Designing a minibinder against a DUF1893 domain

A tryptophan on a loop marked one edge of the site on this target, a DUF1893 domain-containing protein from Proteinivoraceae. The rest was largely helical, with greasy side chains flanked by charged ones. The structures and binding effects described here were all model predictions, and experiments might show otherwise.

Target sequence: MEDLQLAKDELKKGEYSLILVKDGEIVGTSREKGVKGILEFYLNKRELLEGAAVADKLMGRAVAMICREGKVKGVYTPLLSEGGETILKGRNIPYQADRIVKWIKNRDNTDLCPIEKLTLGVDEPHEGIKKILEFFQKLQ

Starting binder: SEELLRAWQAMSPAPREIVMAIIAEESDSLEEALRKMQALERVFLEALREIGGSEQQEQAIRQEFAGFMRQTARDYNQ

Modelled complex:
């Protein structure tokens, strides 16, 4: 898949944590840590996920679920958890991983997503996601 | 708390799974992940009782959260 190879190559350059490619062009990038980057696309720019090749530096169950719901066409990640792999296989999403591990440890880069930095659309079904994440932030 | 329950009830299953997976994977330990999930479950059950929810509604919440917690424990025990 040419789009997936482009996304993989760009991710490996090291500047970005997330690359979205459609029709031979980079249509989205992020430098955010953890799930935040792809979550922001899912909540605010979901149309960019649909049919995209996605390269993300760490893919656990949450990122894989977002790819599934975003209807991406294929994914690459250097590090995939078994939980993430289960999600991708369950929807037959083509994937390529350098390593597959039982659980992604040492997510020291993945504090709870700062809700104040998320940009949200008006009257979105995902307002619930924001409210729930805010609840969990207050528990800390 | 009624507002939070209504937000949850308006979500389809996929967003619910996503947010709970985020919490599990961003927690420092299984204990922390379960504590957070149980706290949210408690808020929902209390809110449901305040609005006069049925026993079937209460059981559905308990069953859903039991599922989240079982999946989380499986992930951590790999």
């Amino acid at each position: 898949m040419e789009d997936l190879q482009l996304a993989k190559d760009e991710l490996k350059k090291g500047e970005y944590s997330l690359i979205l490619v459609k029709d031979g062009e980079i249509v989205g990038t992020s430098r955010e840590k953890g799930v935040k980057g792809i979550l922001e696309f899912y909540l605010n720019k979901r149309e960019l996920l649909e049919g995209a090749a996605v390269a993300d530096k760490l893919m656990g169950r949450a990122v894989a679920m977002i790819c599934r719901e975003g209807k991406v066409k294929g994914v690459y990640t250097p590090l995939l958890s078994e939980g993430g792999e289960t999600i991708l296989k369950g929807r037959n999403i083509p994937y390529q991983a350098d390593r597959i591990v039982k659980w992604i440890k040492n997510r020291d880069n993945t504090d709870l997503c700062p809700i104040e930095k998320l940009t949200l659309g008006v009257d979105e079904p995902h307002e619930g996601i924001k409210k729930i994440l805010e609840f969990f932030q207050k528990l800390q | 708390s009624e507002e939070l329950l209504r937000a949850w009830q308006a979500m389809s299953p996929a967003p619910r799974e996503i947010v709970m997976a985020i919490i599990a994977e961003e927690s420092d330990s299984l204990e922390e992940a379960l504590r957070k999930m149980q706290a949210l479950e408690r808020v929902f059950l209390e809110a449901l009782r305040e609005i006069g929810g049925s026993e079937q509604q209460e059981q559905a919440i308990r069953q859903e959260f039991a599922g989240f917690m079982r999946q989380t424990a499986r992930d951590y025990n790999q």

The 78-residue binder laid its second helix across the site. Its first and third helices met the target helix carrying Ile132, Phe135 and Phe136, while its fourth reached the target's tryptophan, Trp103. Each variant made a few replacements in the running best, initially this starting binder, and was compared with it.

1. Replacing Ala39 with His and Leu40 with Met, both in the binder's third helix, brought a large predicted loss. Leu40 had rested against the target's Ile132, Phe135 and Phe136, and Ala39 had grazed Phe135 and Leu139. Neither new residue held a steady contact. A polar histidine and a more flexible methionine may have suited this greasy patch poorly.

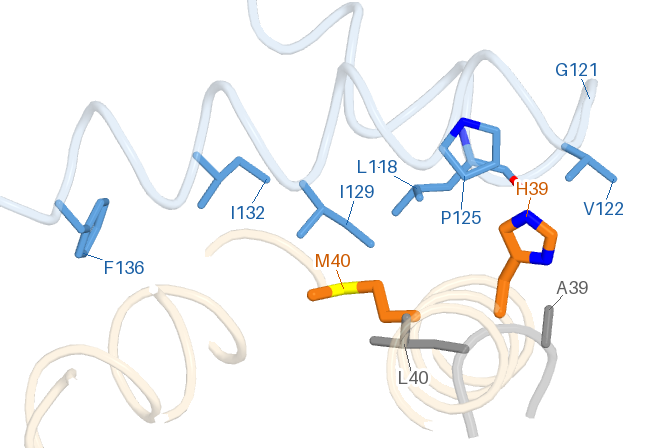
Leu40 to Met and Ala39 to His near the target's Ile129, Ile132 and Phe136, with old side chains gray, new ones orange and target residues blue. Throughout, dashed lines are the polar contacts of just the one model drawn; some don't hold up in repeat predictions, and the text doesn't count them.

2. With Ala7 to Tyr, Ile22 to Lys and Glu26 to Gln, the binder was far less likely to bind, by the model. It could not be placed on the target with confidence, so the new contacts were unknown. Ile22, in the second helix, had sat against the target's Val35 and Leu39. Putting a charge there was plausibly costly, though the other replacements could have contributed.

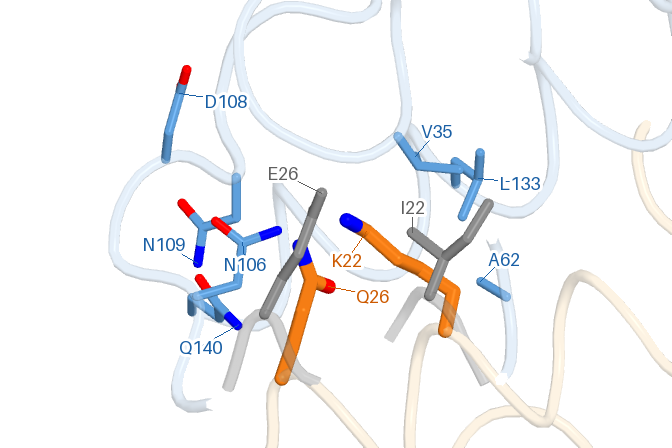
Ile22 to Lys and Glu26 to Gln, with the target's Val35, Ala62, Asn106 and Leu133.

3. Leu40 to Val with Val43 to Ile left predicted affinity much lower. The binder shifted: these third-helix positions left the target's Phe135 and its neighbors, with Val40 landing on Ile129 and Ile43 on His126. The binder's Glu3 also lost its salt bridge to the target's Lys131. Both replacements stayed hydrophobic, which suggested that shape mattered as well as greasiness.

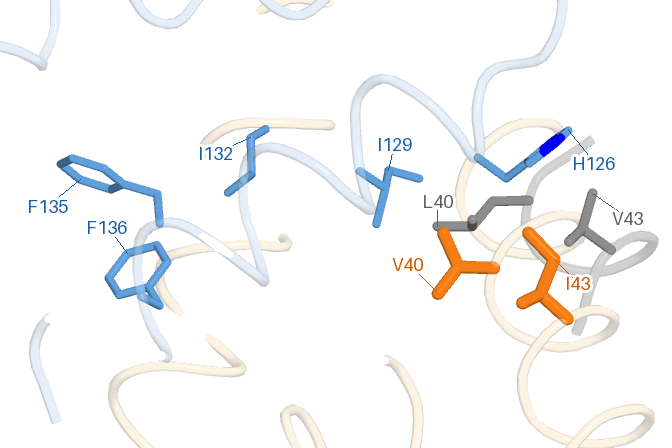
Leu40 to Val and Val43 to Ile, with the target's His126, Ile129, Ile132, Phe135 and Phe136.

4. Glu2 to Arg, Ala39 to Leu and Arg70 to Gln together produced a large predicted loss. No reliable bound arrangement emerged. The binder's Glu2 and Arg70 had held no steady contact with the target, and Ala39 only a faint one, so the contacts did not explain the result.

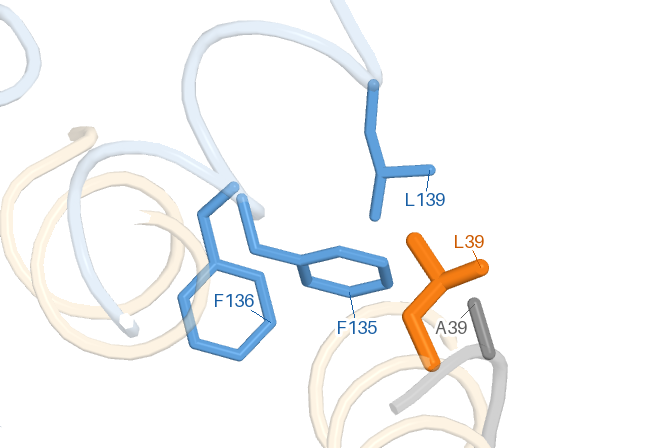
Ala39 to Leu, laid onto the earlier design's pose, with the target's Phe135, Phe136 and Leu139.

5. Pro15 to Asp, combined with Ala39 to Leu, gave a predicted gain. Early in the second helix, Asp15 kept proline's contact with the target's Ile129 and added a hydrogen bond to Tyr42, whose hydroxyl is a natural partner for a carboxylate. Leu39 settled against the target's Phe135, which alanine had only brushed. Either could have helped, and leucine at 39 was evidently tolerated in this company. This variant became the running best, and both replacements were carried forward.

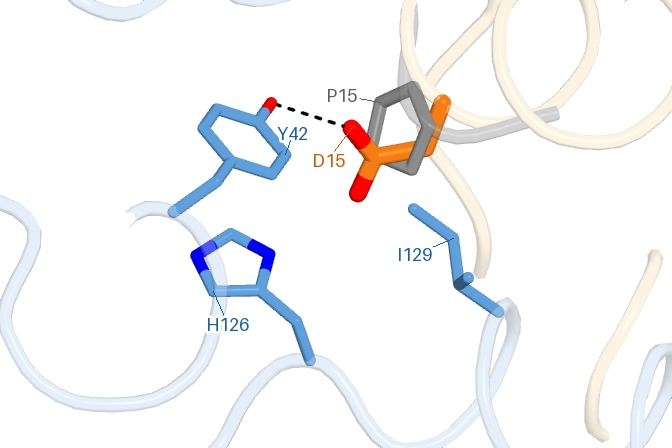
Pro15 to Asp, with the target's Tyr42, His126 and Ile129.

6. Predicted affinity was much lower after Val19 to Asn, Ile22 to Leu and Glu26 to Thr, all in the second helix. Val19 had nestled among the target's Ile129, Ile132 and Leu133, and Asn19 no longer reached Leu133. Leu22 kept isoleucine's contacts and added the target's Ala62, while position 26 moved from Cys113 to Leu112. An amide among hydrocarbon side chains was a likely liability, since they offer no hydrogen bonds to replace those made with water.

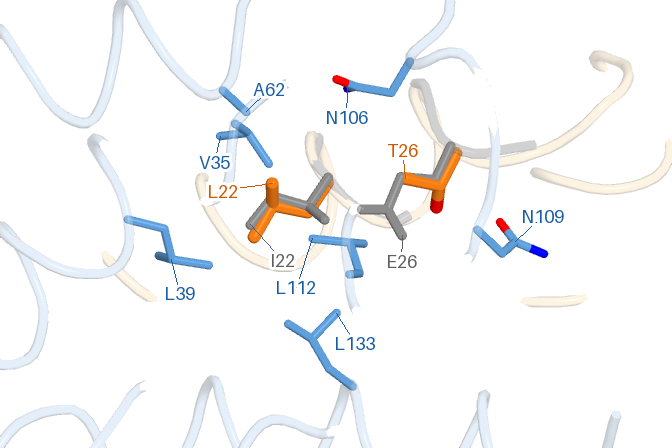
Ile22 to Leu and Glu26 to Thr, with the target's Val35, Ala62, Leu112 and Leu133.

7. The variant carrying Val19 to Thr, Lys36 to Ala and Gln78 to Ser was less likely to bind, by the model. Thr19 held on to the target's Ile132 and Leu133 but lost Ile129. Ala36 still touched the target's Phe136, and the binder's last residue remained peripheral. Threonine is shaped like valine but swaps a methyl for a hydroxyl, so this again hinted that position 19 preferred a nonpolar side chain.

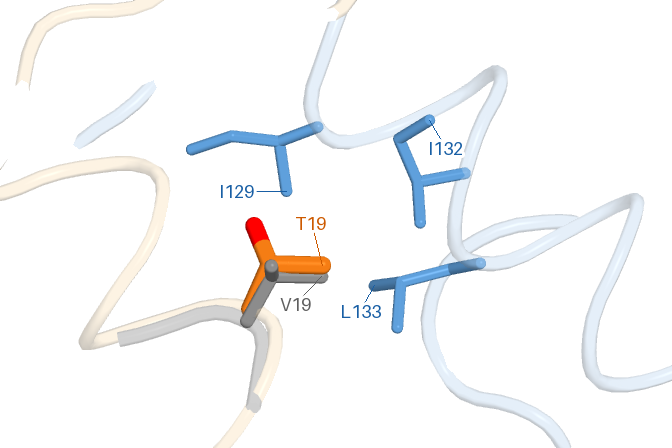
Val19 to Thr, with the target's Ile129, Ile132 and Leu133.

8. A large predicted loss followed Glu17 to Asp, Glu25 to Asn and Leu39 to Tyr. Glu25, late in the second helix, had lain against the target's Gly60, Arg61 and Trp103 and hydrogen-bonded to the backbone of Arg61 and Ala62. A carboxylate suits the exposed backbone NH groups at the start of a helix, and Asn25 gave all this up for a contact with the target's Asn106. The shorter Asp17 lost the salt bridge to the target's Arg68. Tyr39 added a contact with the target's Leu139, but the binder's Val43 came off Phe135.

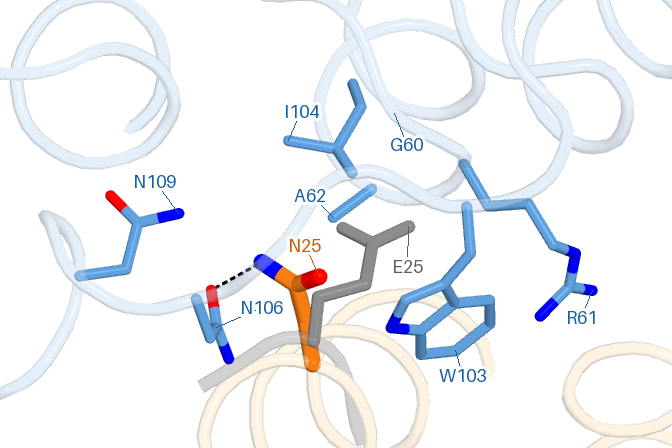
Glu25 to Asn, with the target's Gly60, Arg61, Ala62, Trp103 and Asn106.

9. Glu17 to Ile, Glu25 to Leu and Glu26 to Gln made the binder far less likely to bind, by the model. Ile17 stayed on the target's Met65 but could not pair with Arg68. Leu25, unable to accept hydrogen bonds, turned to the target's Val35 and Asn109, and Gln26 made only glancing contacts. Glu17 and Glu25 had again been removed together, so their separate worth remained uncertain.

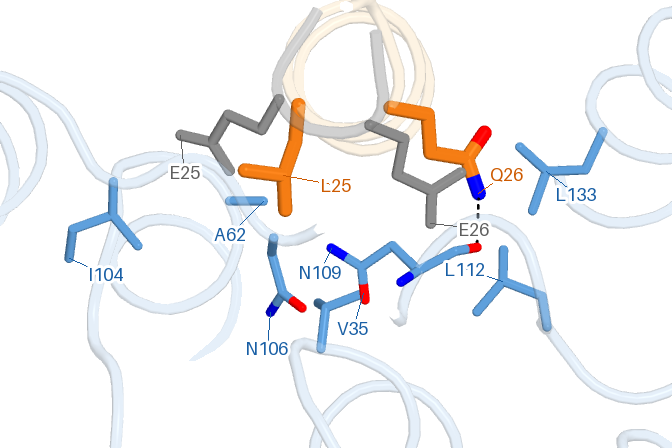
Glu25 to Leu and Glu26 to Gln, with the target's Val35, Ala62, Asn109 and Leu112.

10. Pairing Met11 to Val with Glu17 to Tyr lowered predicted affinity. In the loop after the binder's first helix, the shorter Val11 kept the target's Gly128 but lost Ile129. Tyr17 hydrogen-bonded to the target's Arg61 and lay against Met65 and Ile87, giving up the salt bridge to Arg68. The new contacts apparently did not make up for the old.

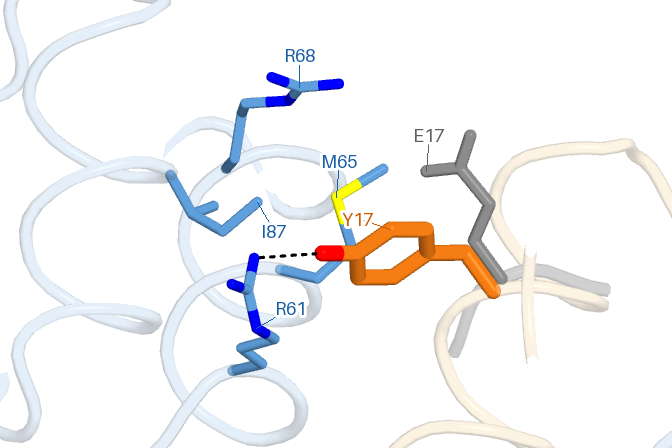
Glu17 to Tyr, with the target's Arg61, Met65, Arg68 and Ile87.

11. Ile51 to Thr and Gln71 to Glu left predicted affinity about the same. Position 51 had no steady target contact before or after. In the fourth helix, Glu71 turned a simple contact with the target's Arg61 into a salt bridge, while the binder's Glu25 slipped off Trp103. Arg61 already had a partner in the binder's Asp75, so another may have added little. Neither replacement was kept.

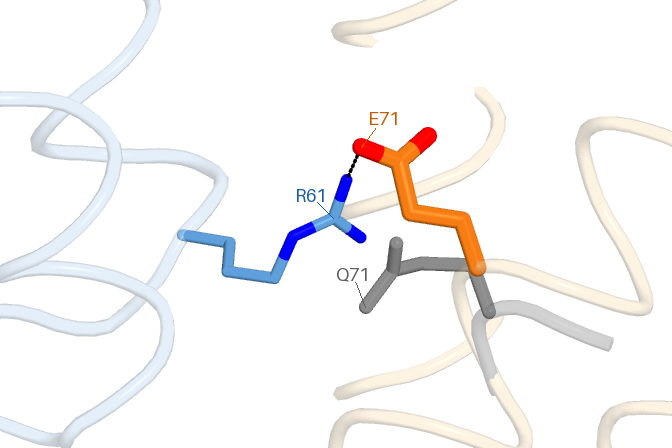
Gln71 to Glu, with the target's Arg61.

12. For Asp15 to Val, Ala24 to Ile and Leu40 to Ala, the predicted loss was large. Val15 still touched the target's Ile129 but could not hydrogen-bond to Tyr42. Ala40 kept the target's Phe136 and lost Phe135, while Ile24 merely skimmed Arg61. The whole binder shifted, perhaps because a polar and a hydrophobic anchor had been weakened at once.

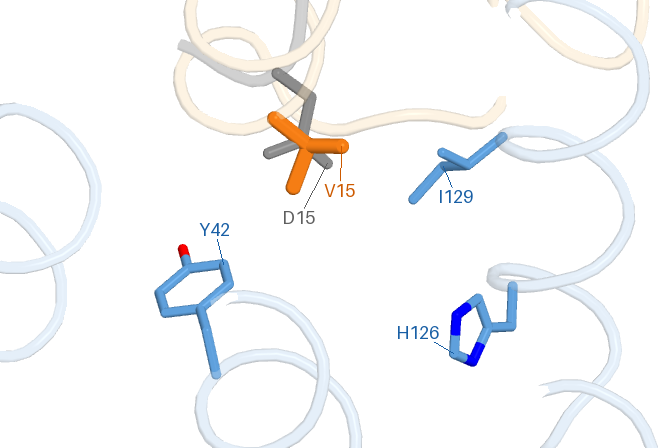
Asp15 to Val, with the target's Tyr42, His126 and Ile129.

13. Predicted affinity was higher with Ala7 to Glu, Asp28 to Ser and Phe44 to Leu. In the first helix, Glu7 kept alanine's contact with the target's Lys131 and reached far enough to hydrogen-bond to His126. Ser28 and Leu44 made no steady target contact, where their predecessors had made only faint ones. The binder's Met11 and Ile18 gained contacts with the target's Ile132 and Ile129, respectively, though Asp15 now sat near the like-charged Glu127. The new hydrogen bond was a plausible contributor but was never tested alone. All three replacements passed into the new running best.

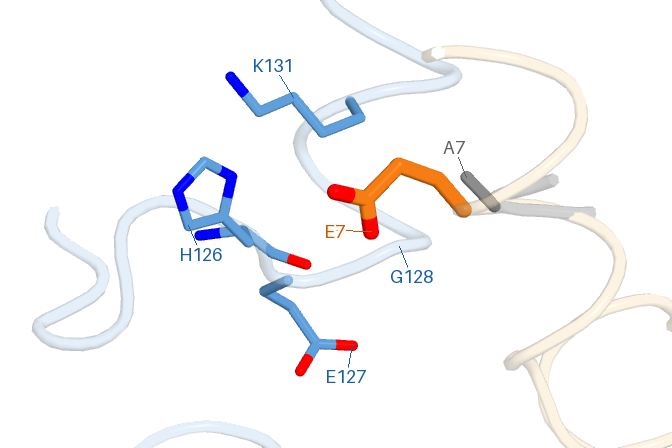
Ala7 to Glu, with the target's His126, Glu127, Gly128 and Lys131.

14. Ile22 to Met and Glu26 to Lys resulted in a predicted loss. Met22 spread beyond the target's Val35 to Leu39, Leu112 and Leu133. Lys26 left the target's Pro114 and Ile115 and hydrogen-bonded to the backbone of Thr110. Farther off, however, the binder's Glu7 lost the target's His126, and Ile18 lost Ile129. A richer local fit may have come at the expense of the other end of the interface.

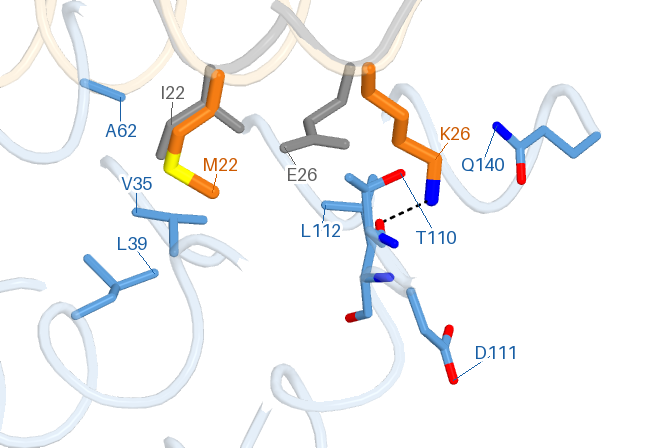
Ile22 to Met and Glu26 to Lys, with the target's Val35, Leu39, Thr110 and Leu112.

15. With Ile18 to Leu, Ala21 to Leu and Glu26 to Gly, predicted affinity fell steeply. Leu18 kept the target's Tyr42, Met65 and Ile66 but traded Ile129 for Ala62. Leu21 touched Arg61 and Ala62 on the target, just as alanine had, and Gly26 lost Pro114 and Ile115. The binder's Glu7 again parted from the target's His126. Extra bulk at 21 may have disturbed the fit, and glycine tends to loosen a helix.

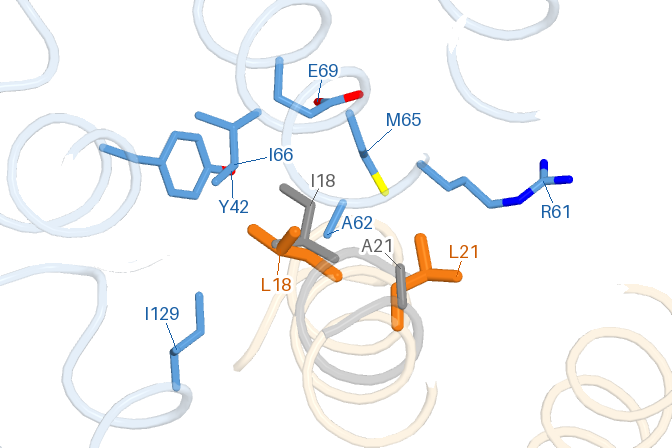
Ile18 to Leu and Ala21 to Leu, with the target's Tyr42, Arg61, Ala62, Met65, Ile66 and Ile129.

16. Ala21 to Gln plus Ser27 to His was much less likely to bind, by the model. Gln21 hydrogen-bonded to the target's Arg61 and added a contact with Met65, while loop position 27 stayed on the fringe. Yet the binder's Glu25 lost the target's Gly60, and Glu7 lost His126. As with leucine, a larger residue at 21 may have kept the second helix from seating as before.

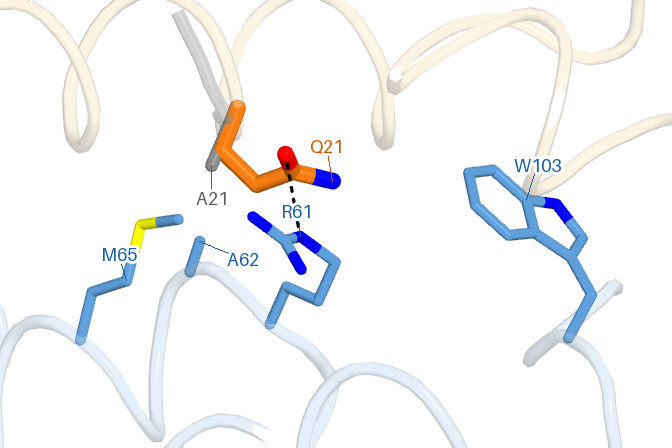
Ala21 to Gln, with the target's Arg61, Ala62, Met65 and Trp103.

The overall best was variant 13, which carried Ala7 to Glu, Pro15 to Asp, Asp28 to Ser, Ala39 to Leu and Phe44 to Leu. Its predicted affinity was much higher than the starting binder's, and its interface was modelled with confidence.

Final binder: SEELLREWQAMSPADREIVMAIIAEESSSLEEALRKMQLLERVLLEALREIGGSEQQEQAIRQEFAGFMRQTARDYNQ

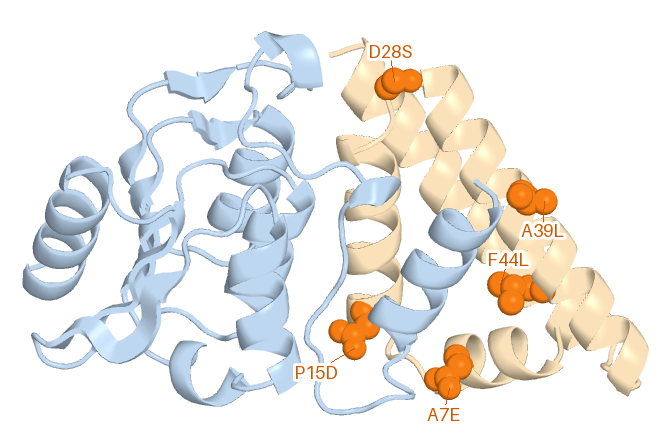
The whole final complex, with the target pale blue, the binder pale orange and side chains that differ from the start as orange spheres.

Because replacements always came in groups, the preferences of single positions remained inferences. The predictions favored a closely fitted hydrophobic center: the binder's Ile18 against the target's Tyr42, Met65 and Ile66, Val19 against Ile129, Ile132 and Leu133, and Ile22 against Val35. Alongside, they favored the long Met11 by the target's Ile129, and the binder's Leu39, Leu40 and Val43 around the target's Phe135.

Around that center, the predictions favored well-placed carboxylates on the binder: Glu7 for the target's His126, Asp15 for Tyr42, Glu17 for Arg68, and Glu25 for the backbone of Arg61 and Ala62. The binder's Asp75 and Tyr76 covered the target's Trp103, though neither was varied.

The predictions argued against polar side chains at binder positions 19 and 22, enlarging Ala21, replacing Leu40 even with another hydrophobic residue, and giving up the glutamates at 17, 25 and 26. They also gave little reason to chase a new local contact when established ones were lost elsewhere.